# Mutating a minibinder against a bacterial acyl-CoA thioesterase

The target is a bacterial acyl-CoA thioesterase: MWATDAASKALGMEIEDVGPGSARVSMRVREDMVNGWDICHGGLIATLADSTFAVACNSHGGVTVASGFQIDFLEPARLGDVLVAEAREVVLRGRSGIYDVTVRRGDTVIAEFRGRSRTVKETS

The starting minibinder is: SLEEEIEIIRFMMAEAAVRKQMIERVIRENAEDPEDYERIARIVRRYFRAVYEALQEMLEELESQ

Computed backbone of the complex, before any changes:
Amino acid sequence: MWATDAASKALGMEIEDVGPGSARVSMRVREDMVNGWDICHGGLIATLADSTFAVACNSHGGVTVASGFQIDFLEPARLGDVLVAEAREVVLRGRSGIYDVTVRRGDTVIAEFRGRSRTVKETS
Amino acid sequence: SLEEEIEIIRFMMAEAAVRKQMIERVIRENAEDPEDYERIARIVRRYFRAVYEALQEMLEELESQ
């Protein structure tokens, strides 16, 4: 669903792994993603993190939606960087979940994201 | 049921619109000027349009059954 050819092509995102409550997605920083200083815009980093969160929170087989998120930018990302977002489930309590996504370039943390989820249809 | 699946897809489309609005706010907060905002917002809107179109195709397949 999220990972259609058109959607992934728009941002160049690739799903690298999906597990229970977890996901890893990569994105290469393109020329159309940077400003005049070759720094990637935070909104695109946020989109990468949000998409990775969506994959992770829907990994349990039901339908789960986002109810909100926050993101903190810690280091700049630059043209040509390969960013890897890794989502992990922090807590799942009833229909509510909290997921963290860490975006990295190599070992450098670029951003930290926390998303809140709500399961609206469970697998029966 | 097929009806429940259709309703879920419609809900996901509406939720995607809310997520797009939230991301557009992040772009605005990080943009240097209005031209910078519009350039990046266009990329994000293209991404979400592709998401919408994929959901729409799924909806059409379900409704054709």

Every structure and outcome below is a computed prediction, plausible but untested by experiment.

## Round 1: Val26 to Lys, Asp36 to Thr, Met58 to Phe

These three mutations, applied to the starting design, are predicted to yield a far looser binder. Originally, Val26 rests against the target's Gly43 and Phe73, Asp36 hydrogen-bonds to its His41, and Met58 meets its Met1. The variant cannot be placed reliably, so its contacts are unknown. A charged lysine beside a nonpolar ring is a plausible problem, but any of the three could contribute.

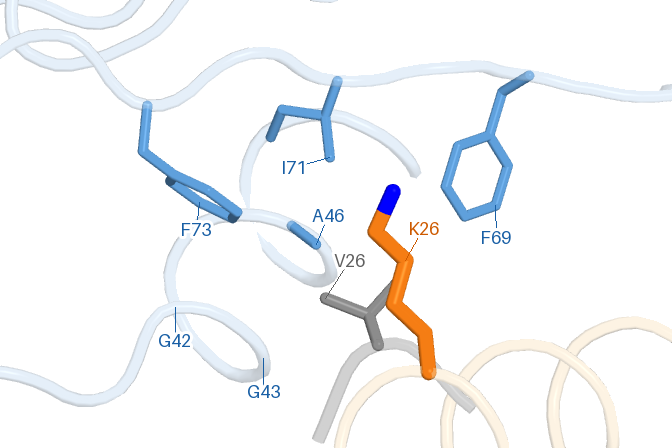
Val26 to Lys, overlaid on the earlier pose, with the old side chain gray, the new one orange, and target residues including Gly43, Phe69 and Phe73 blue. Only one of the repeated predictions is pictured each time, with dashes for its possible hydrogen bonds; the description keeps to bonds found in a majority of the models.

## Round 2: Glu4 to Phe, Phe11 to Val, Ala50 to Gln

With this trio, predicted binding is essentially unaffected. Phe4 finds the target's Lys121, where glutamate had no lasting partner, while the smaller Val11 only grazes the target's Val63, Val65 and Val120. Gln50 keeps alanine's neighbors. A gain and a loss may be cancelling, and the starting design stays.

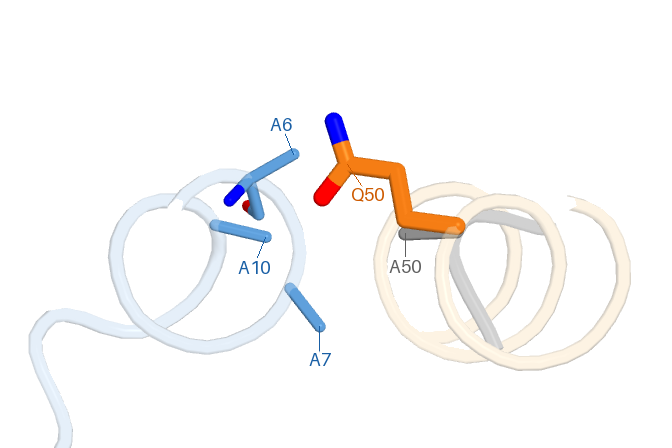
Ala50 to Gln beside the target's Ala6, Ala7 and Ala10.

## Round 3: Ala50 to Met

In the Ala50 to Met variant, modelled recognition of the target is about the same. Methionine still lies against the target's Ala6 and Ala7 and also reaches Ala10, but the binder's Ile43 loses touch with target Leu44. Position 50 seems to tolerate a longer side chain without profiting from it, and alanine remains.

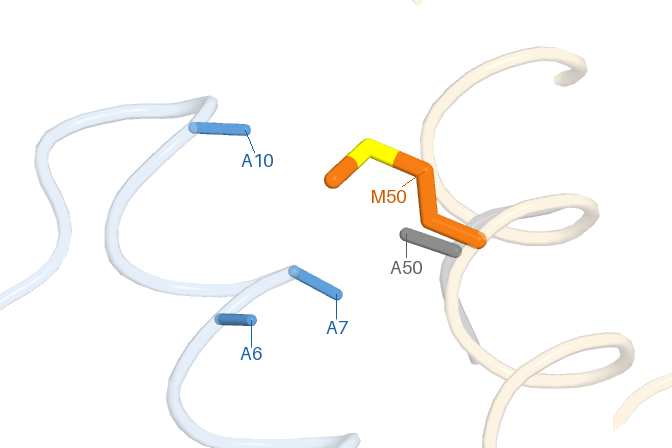
Ala50 to Met with the target's Ala6, Ala7 and Ala10.

## Round 4: Tyr47 to Thr

Per the model, Tyr47 to Thr probably lowers affinity for the target. The tyrosine ring nestles among the target's Ala7, Leu11, Met13 and Thr47, and hydrogen-bonds to its Ser51. The variant's placement is uncertain. Threonine also carries a hydroxyl, but is presumably too short to cover this largely nonpolar patch or reach the serine.

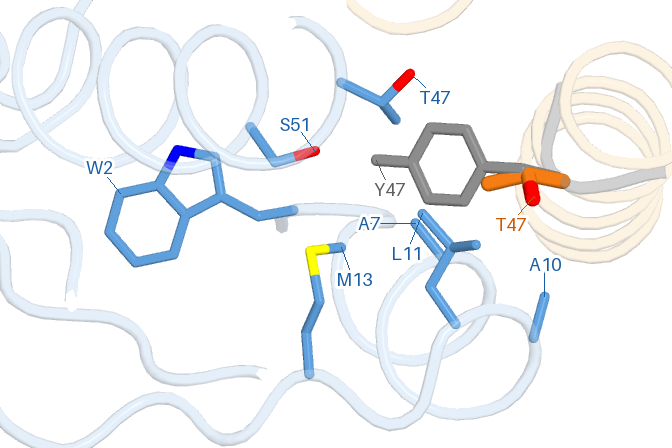
Tyr47 to Thr among target residues including Leu11, Met13 and Ser51.

## Round 5: Ile43 to Gln

Ile43 to Gln: a worse binder, by prediction. Isoleucine sits against the target's Asp32 and Leu44, whereas the glutamine variant has no dependable bound arrangement. A polar amide is likely a poor substitute for a branched hydrocarbon next to leucine, since burying it costs hydrogen bonds with water.

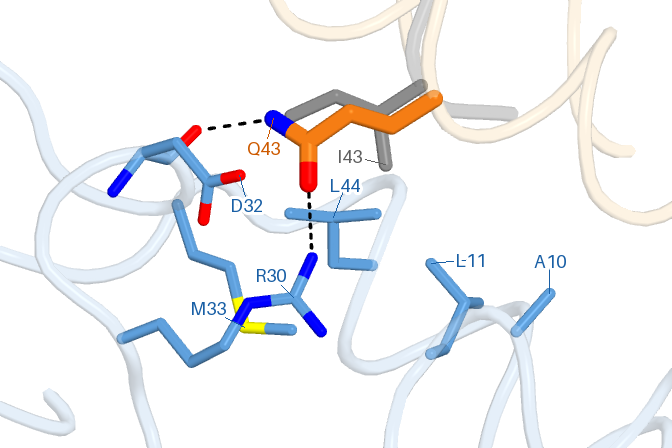
Ile43 to Gln near the target's Leu11, Asp32 and Leu44.

## Round 6: Met12 to Tyr, Glu15 to Lys, Ile40 to Met

Applied together, these mutations are expected to yield a looser binder. In the starting design, Met12 touches the target's Val63, Glu15 meets its Val65 and hydrogen-bonds to its Ala66 backbone, and Ile40 fits against its Met33, His41 and Leu44. The model cannot say with confidence where the variant sits, and the loss cannot be pinned on one mutation.

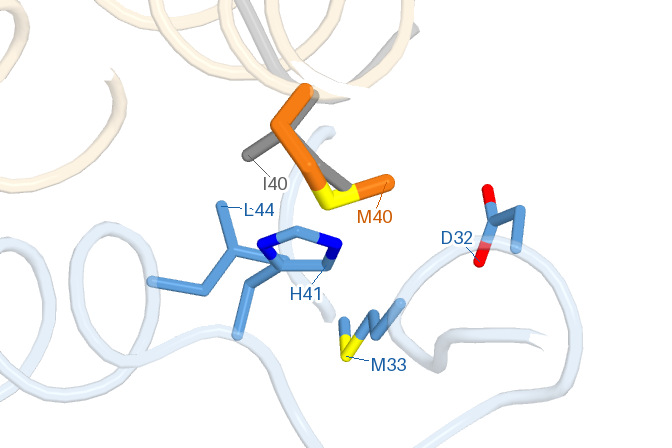
Ile40 to Met beside the target's Met33, His41 and Leu44.

## Round 7: Glu15 to Lys, Met22 to Gln, Val51 to Ile

With this combination, predicted binding improves, and all three mutations enter the best design so far. Met22 lay against the target's Gly68 and Phe69, while Gln22 keeps the Phe69 contact and hydrogen-bonds to that residue's backbone. An amide is a natural partner for the free backbone groups of a strand.

Lys15 stays on target Val65 but gives up the bond to Ala66. Ile51, like valine, only brushes target Ala7, and the binder's Ile8 loses target Val63. The glutamine's bond is an appealing explanation, though no variant isolates it.

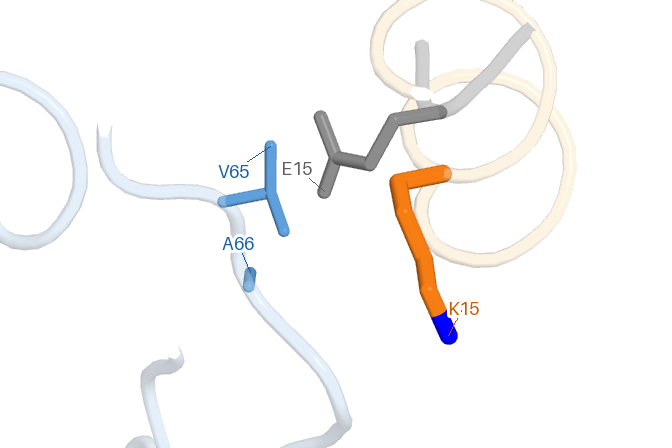
Glu15 to Lys next to the target's Val65 and Ala66.

## Round 8: Lys15 to Arg, Gln22 to Phe, Ile27 to Gln

In this variant, computed recognition is poorer than in the best design so far. Arg15 regains the hydrogen bond to target Ala66. Phe22 spreads across the target's Phe69, Gln70, Ile71 and Phe113, and Gln27 hydrogen-bonds to its His41 and Gly43 backbone, where isoleucine made little contact.

However, position 22 no longer bonds to the backbone of target Phe69, and the binder's Ile23 loses that residue too. Those losses may outweigh the gains, or the arginine may carry its own cost.

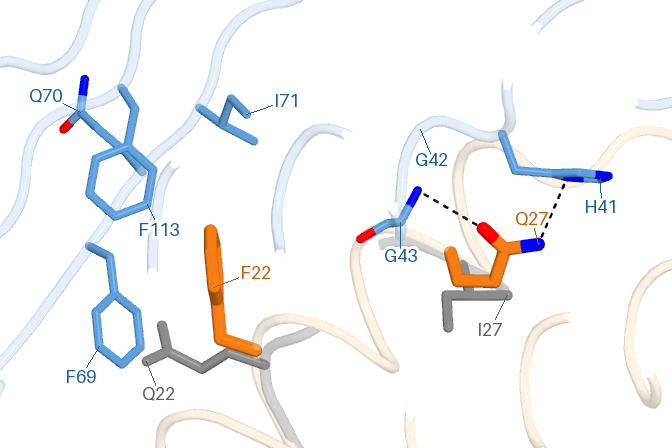
Gln22 to Phe and Ile27 to Gln with the target's His41, Gly43, Phe69 and Ile71.

## Round 9: Val26 to Ile

Per the model, Val26 to Ile probably boosts affinity, and it is carried forward. Valine already touches the target's Gly42, Gly43 and Phe73. Isoleucine keeps them and extends to Phe69, while elsewhere the binder's Ile43 picks up target Leu11. The extra carbon seems to fill spare room beside the aromatic rings while preserving valine's branched, nonpolar character.

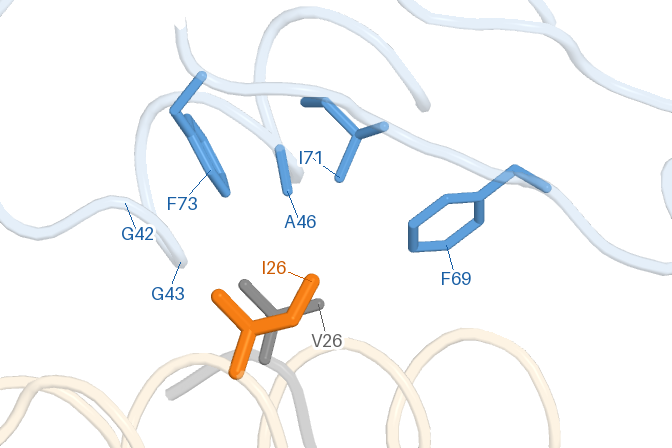
Val26 to Ile among the target's Gly42, Gly43, Phe69 and Phe73.

## Round 10: Tyr47 to Phe

Tyr47 to Phe: a worse predicted binder. The ring still meets the target's Ala7, Leu11, Met13 and Thr47, but the contact and hydrogen bond with its Ser51 disappear. Since the side chains differ only by a hydroxyl, that bond likely adds something the ring cannot supply.

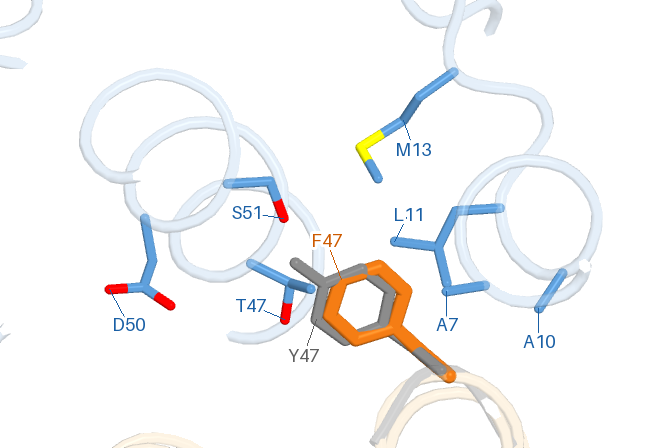
Tyr47 to Phe with the target's Leu11, Met13, Thr47 and Ser51.

## Round 11: Val18 to Gln

Val18 to Gln, applied to the best design so far, yields a tighter binder in the model and is kept. Both side chains merely skim the target's Ser67, so the contacts do not explain the gain. Glutamine generally suits a helix better than valine, which might help the binder hold its shape.

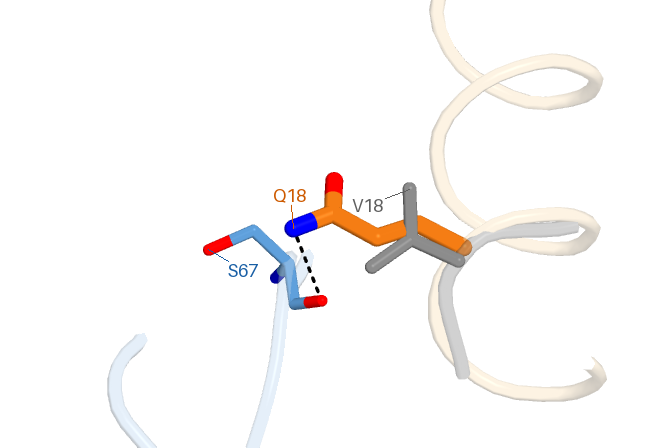
Val18 to Gln beside the target's Ser67.

## Round 12: Lys15 to Asp

With Lys15 changed to Asp, predicted binding suffers. Aspartate keeps the contact with the target's Val65 and adds a hydrogen bond to its Ala66 backbone, so the contacts alone suggest no loss. The shorter chain, the reversed charge or aspartate's weaker preference for helices could be responsible.

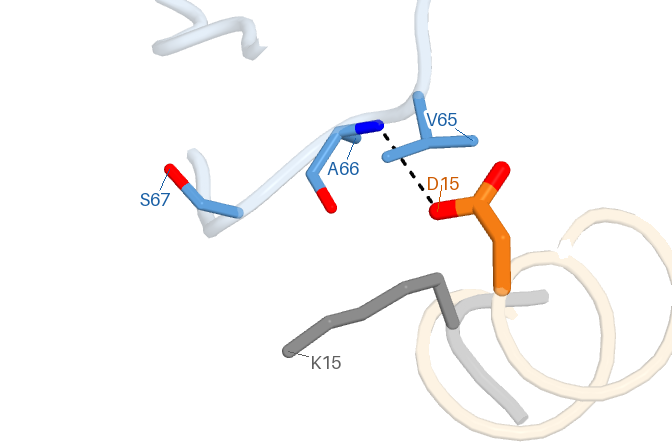
Lys15 to Asp near the target's Val65, Ala66 and Ser67.

## Round 13: Lys15 to Trp

In the Lys15 to Trp variant, modelled recognition is far poorer. Where lysine touches just target Val65, tryptophan also reaches Ala54, Cys57, Asn58, Thr64 and Ala66. The binder's Ile8 regains target Val63, but its Met12 loses that residue, its Arg19 loses target Ala66, and its Gln22 no longer hydrogen-bonds to target Phe69. The bulky ring appears to make room for itself by unsettling the rest of the helix.

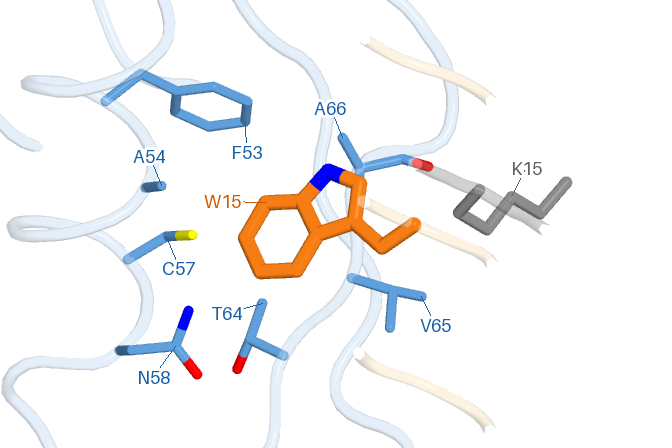
Lys15 to Trp among the target's Ala54, Cys57, Asn58 and Val65.

## Round 14: Asn30 to Asp, Ile43 to Leu, Tyr47 to Phe

Per the model, this set probably leaves affinity about where it was, and it is not kept. Asp30 hydrogen-bonds to the backbone of target Gly42, whereas asparagine only brushed target His41. Leu43 retains the target's Asp32 and Leu44 but loses Leu11, and Phe47 loses the target's Met13 and Ser51. Tyr47 to Phe was unfavorable alone in round 10, so its companions may be compensating.

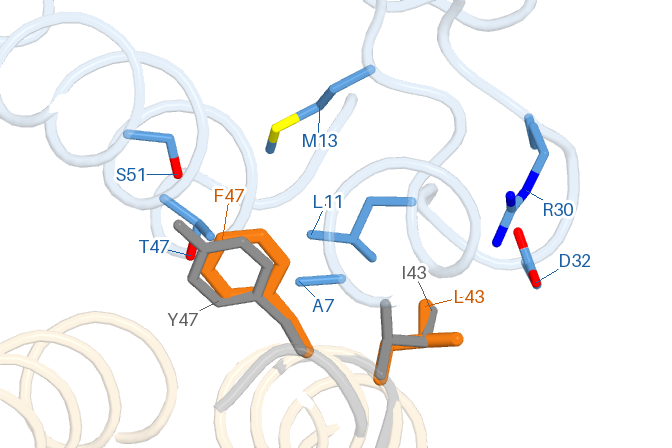
Tyr47 to Phe and Ile43 to Leu with the target's Leu11, Met13, Asp32 and Ser51.

## Round 15: Asn30 to Asp

Asn30 to Asp: no real change in predicted binding. The hydrogen bond to target Gly42 forms again in place of the glancing contact with His41, but may only repay the cost of pulling water off a charged group. Aspartate alone thus offers no clear explanation for the previous round, and asparagine stays.

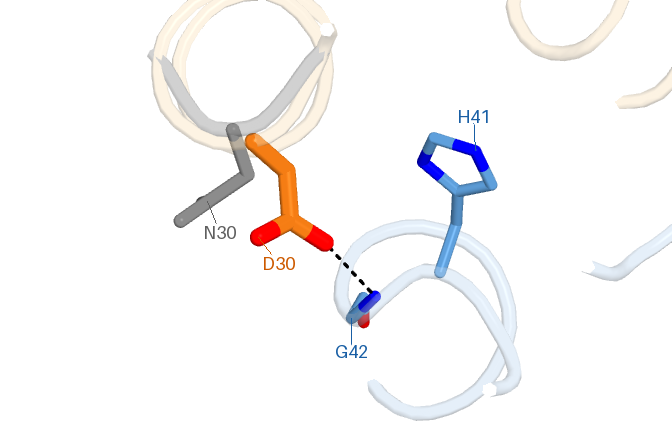
Asn30 to Asp beside the target's His41 and Gly42.

## Round 16: Tyr47 to Phe

Tyr47 to Phe, applied alone to the design that now carries Gln18, is predicted to yield a looser binder. As in round 10, the ring holds its other neighbors and loses target Ser51. This strengthens the case for the hydroxyl and suggests that the even result in round 14 depended on the accompanying mutations.

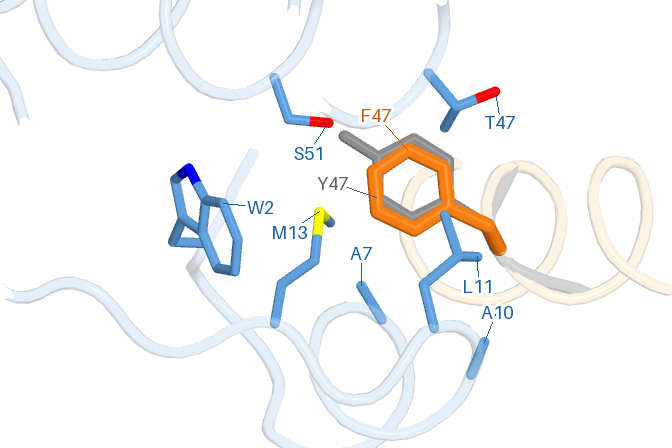
Tyr47 to Phe among the target's Ala7, Leu11, Met13 and Ser51.

## Round 17: Lys15 to Arg

With Lys15 changed to Arg, computed binding suffers. Arginine keeps target Val65 and adds Ser67, leaving no obvious cause among the contacts. Both side chains are positive, so charge alone cannot account for the preference. Lysine's slimmer tip may simply fit better.

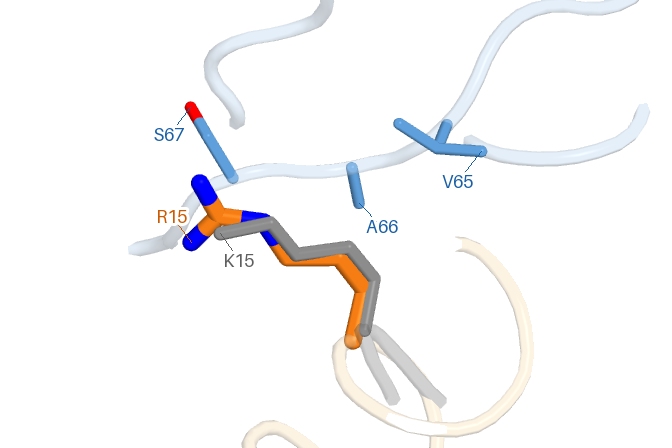
Lys15 to Arg next to the target's Val65, Ala66 and Ser67.

## Round 18: Glu5 to Asp, Glu32 to Lys, Phe48 to Ile

In this triple variant, predicted recognition is far poorer. Asp5 turns a faint contact with target Lys121 into a salt bridge. In the binder's loop, Glu32 rested against target Asn35, while Lys32 only grazes Gly36. Ile48 loses phenylalanine's slight touch on target Asp50. The charge reversal may hurt, or removing the ring may weaken the binder's own core, but these effects cannot be separated.

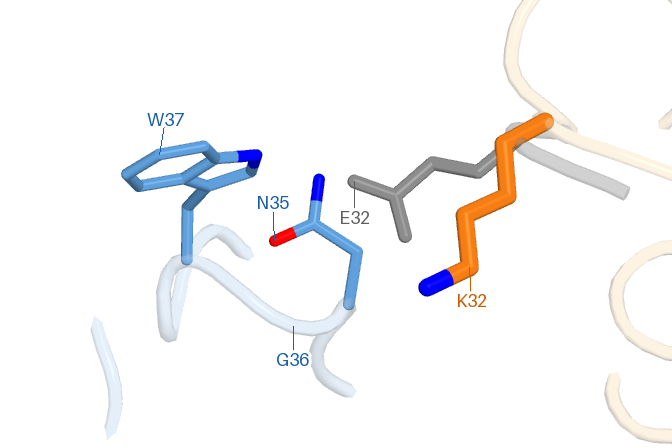
Glu32 to Lys near the target's Asn35, Gly36 and Trp37.

## The final design

The best design overall carries Glu15 to Lys, Met22 to Gln and Val51 to Ile from round 7, Val26 to Ile from round 9, and Val18 to Gln from round 11. It is predicted to bind far better than the start, with a confidently modelled interface.

Its sequence is: SLEEEIEIIRFMMAKAAQRKQQIERIIRENAEDPEDYERIARIVRRYFRAIYEALQEMLEELESQ

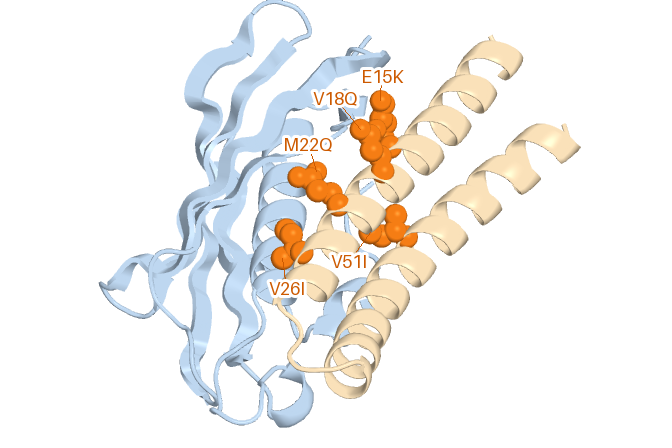
The whole final complex, with the target pale blue, the binder pale orange, and side chains that differ from the start as orange spheres.

## What this target wants from a binder

On the binder's first helix, the predictions favor branched nonpolar side chains facing the target's Gly43, Phe69 and Phe73. Ile23 and Ile26 share this patch, with isoleucine preferred over valine at 26. The favored design also has Gln22 bonding to the target's Phe69 backbone, though its separate benefit is untested. Glutamine is preferred to valine at 18, and lysine to aspartate, arginine or tryptophan at 15. The binder's Ile8, Phe11 and Met12 cover the area around target Val63, Val65 and Val120, and its Arg19, never mutated, forms a salt bridge with target Asp50.

On the second helix, the predictions favor tyrosine at 47, with a ring for the target's Leu11 and Met13 and a hydroxyl for its Ser51. Nonpolar Ile40 and Ile43 meet target Leu44, while binder position 50 needs nothing larger than alanine.

The model disfavors great bulk at binder position 15, glutamine at 43 and threonine at 47. Lysine at 26 or 32 is suspect, though each was tried only alongside other mutations. Added contacts and hydrogen bonds often bring no predicted gain, so each is best judged together with what it displaces.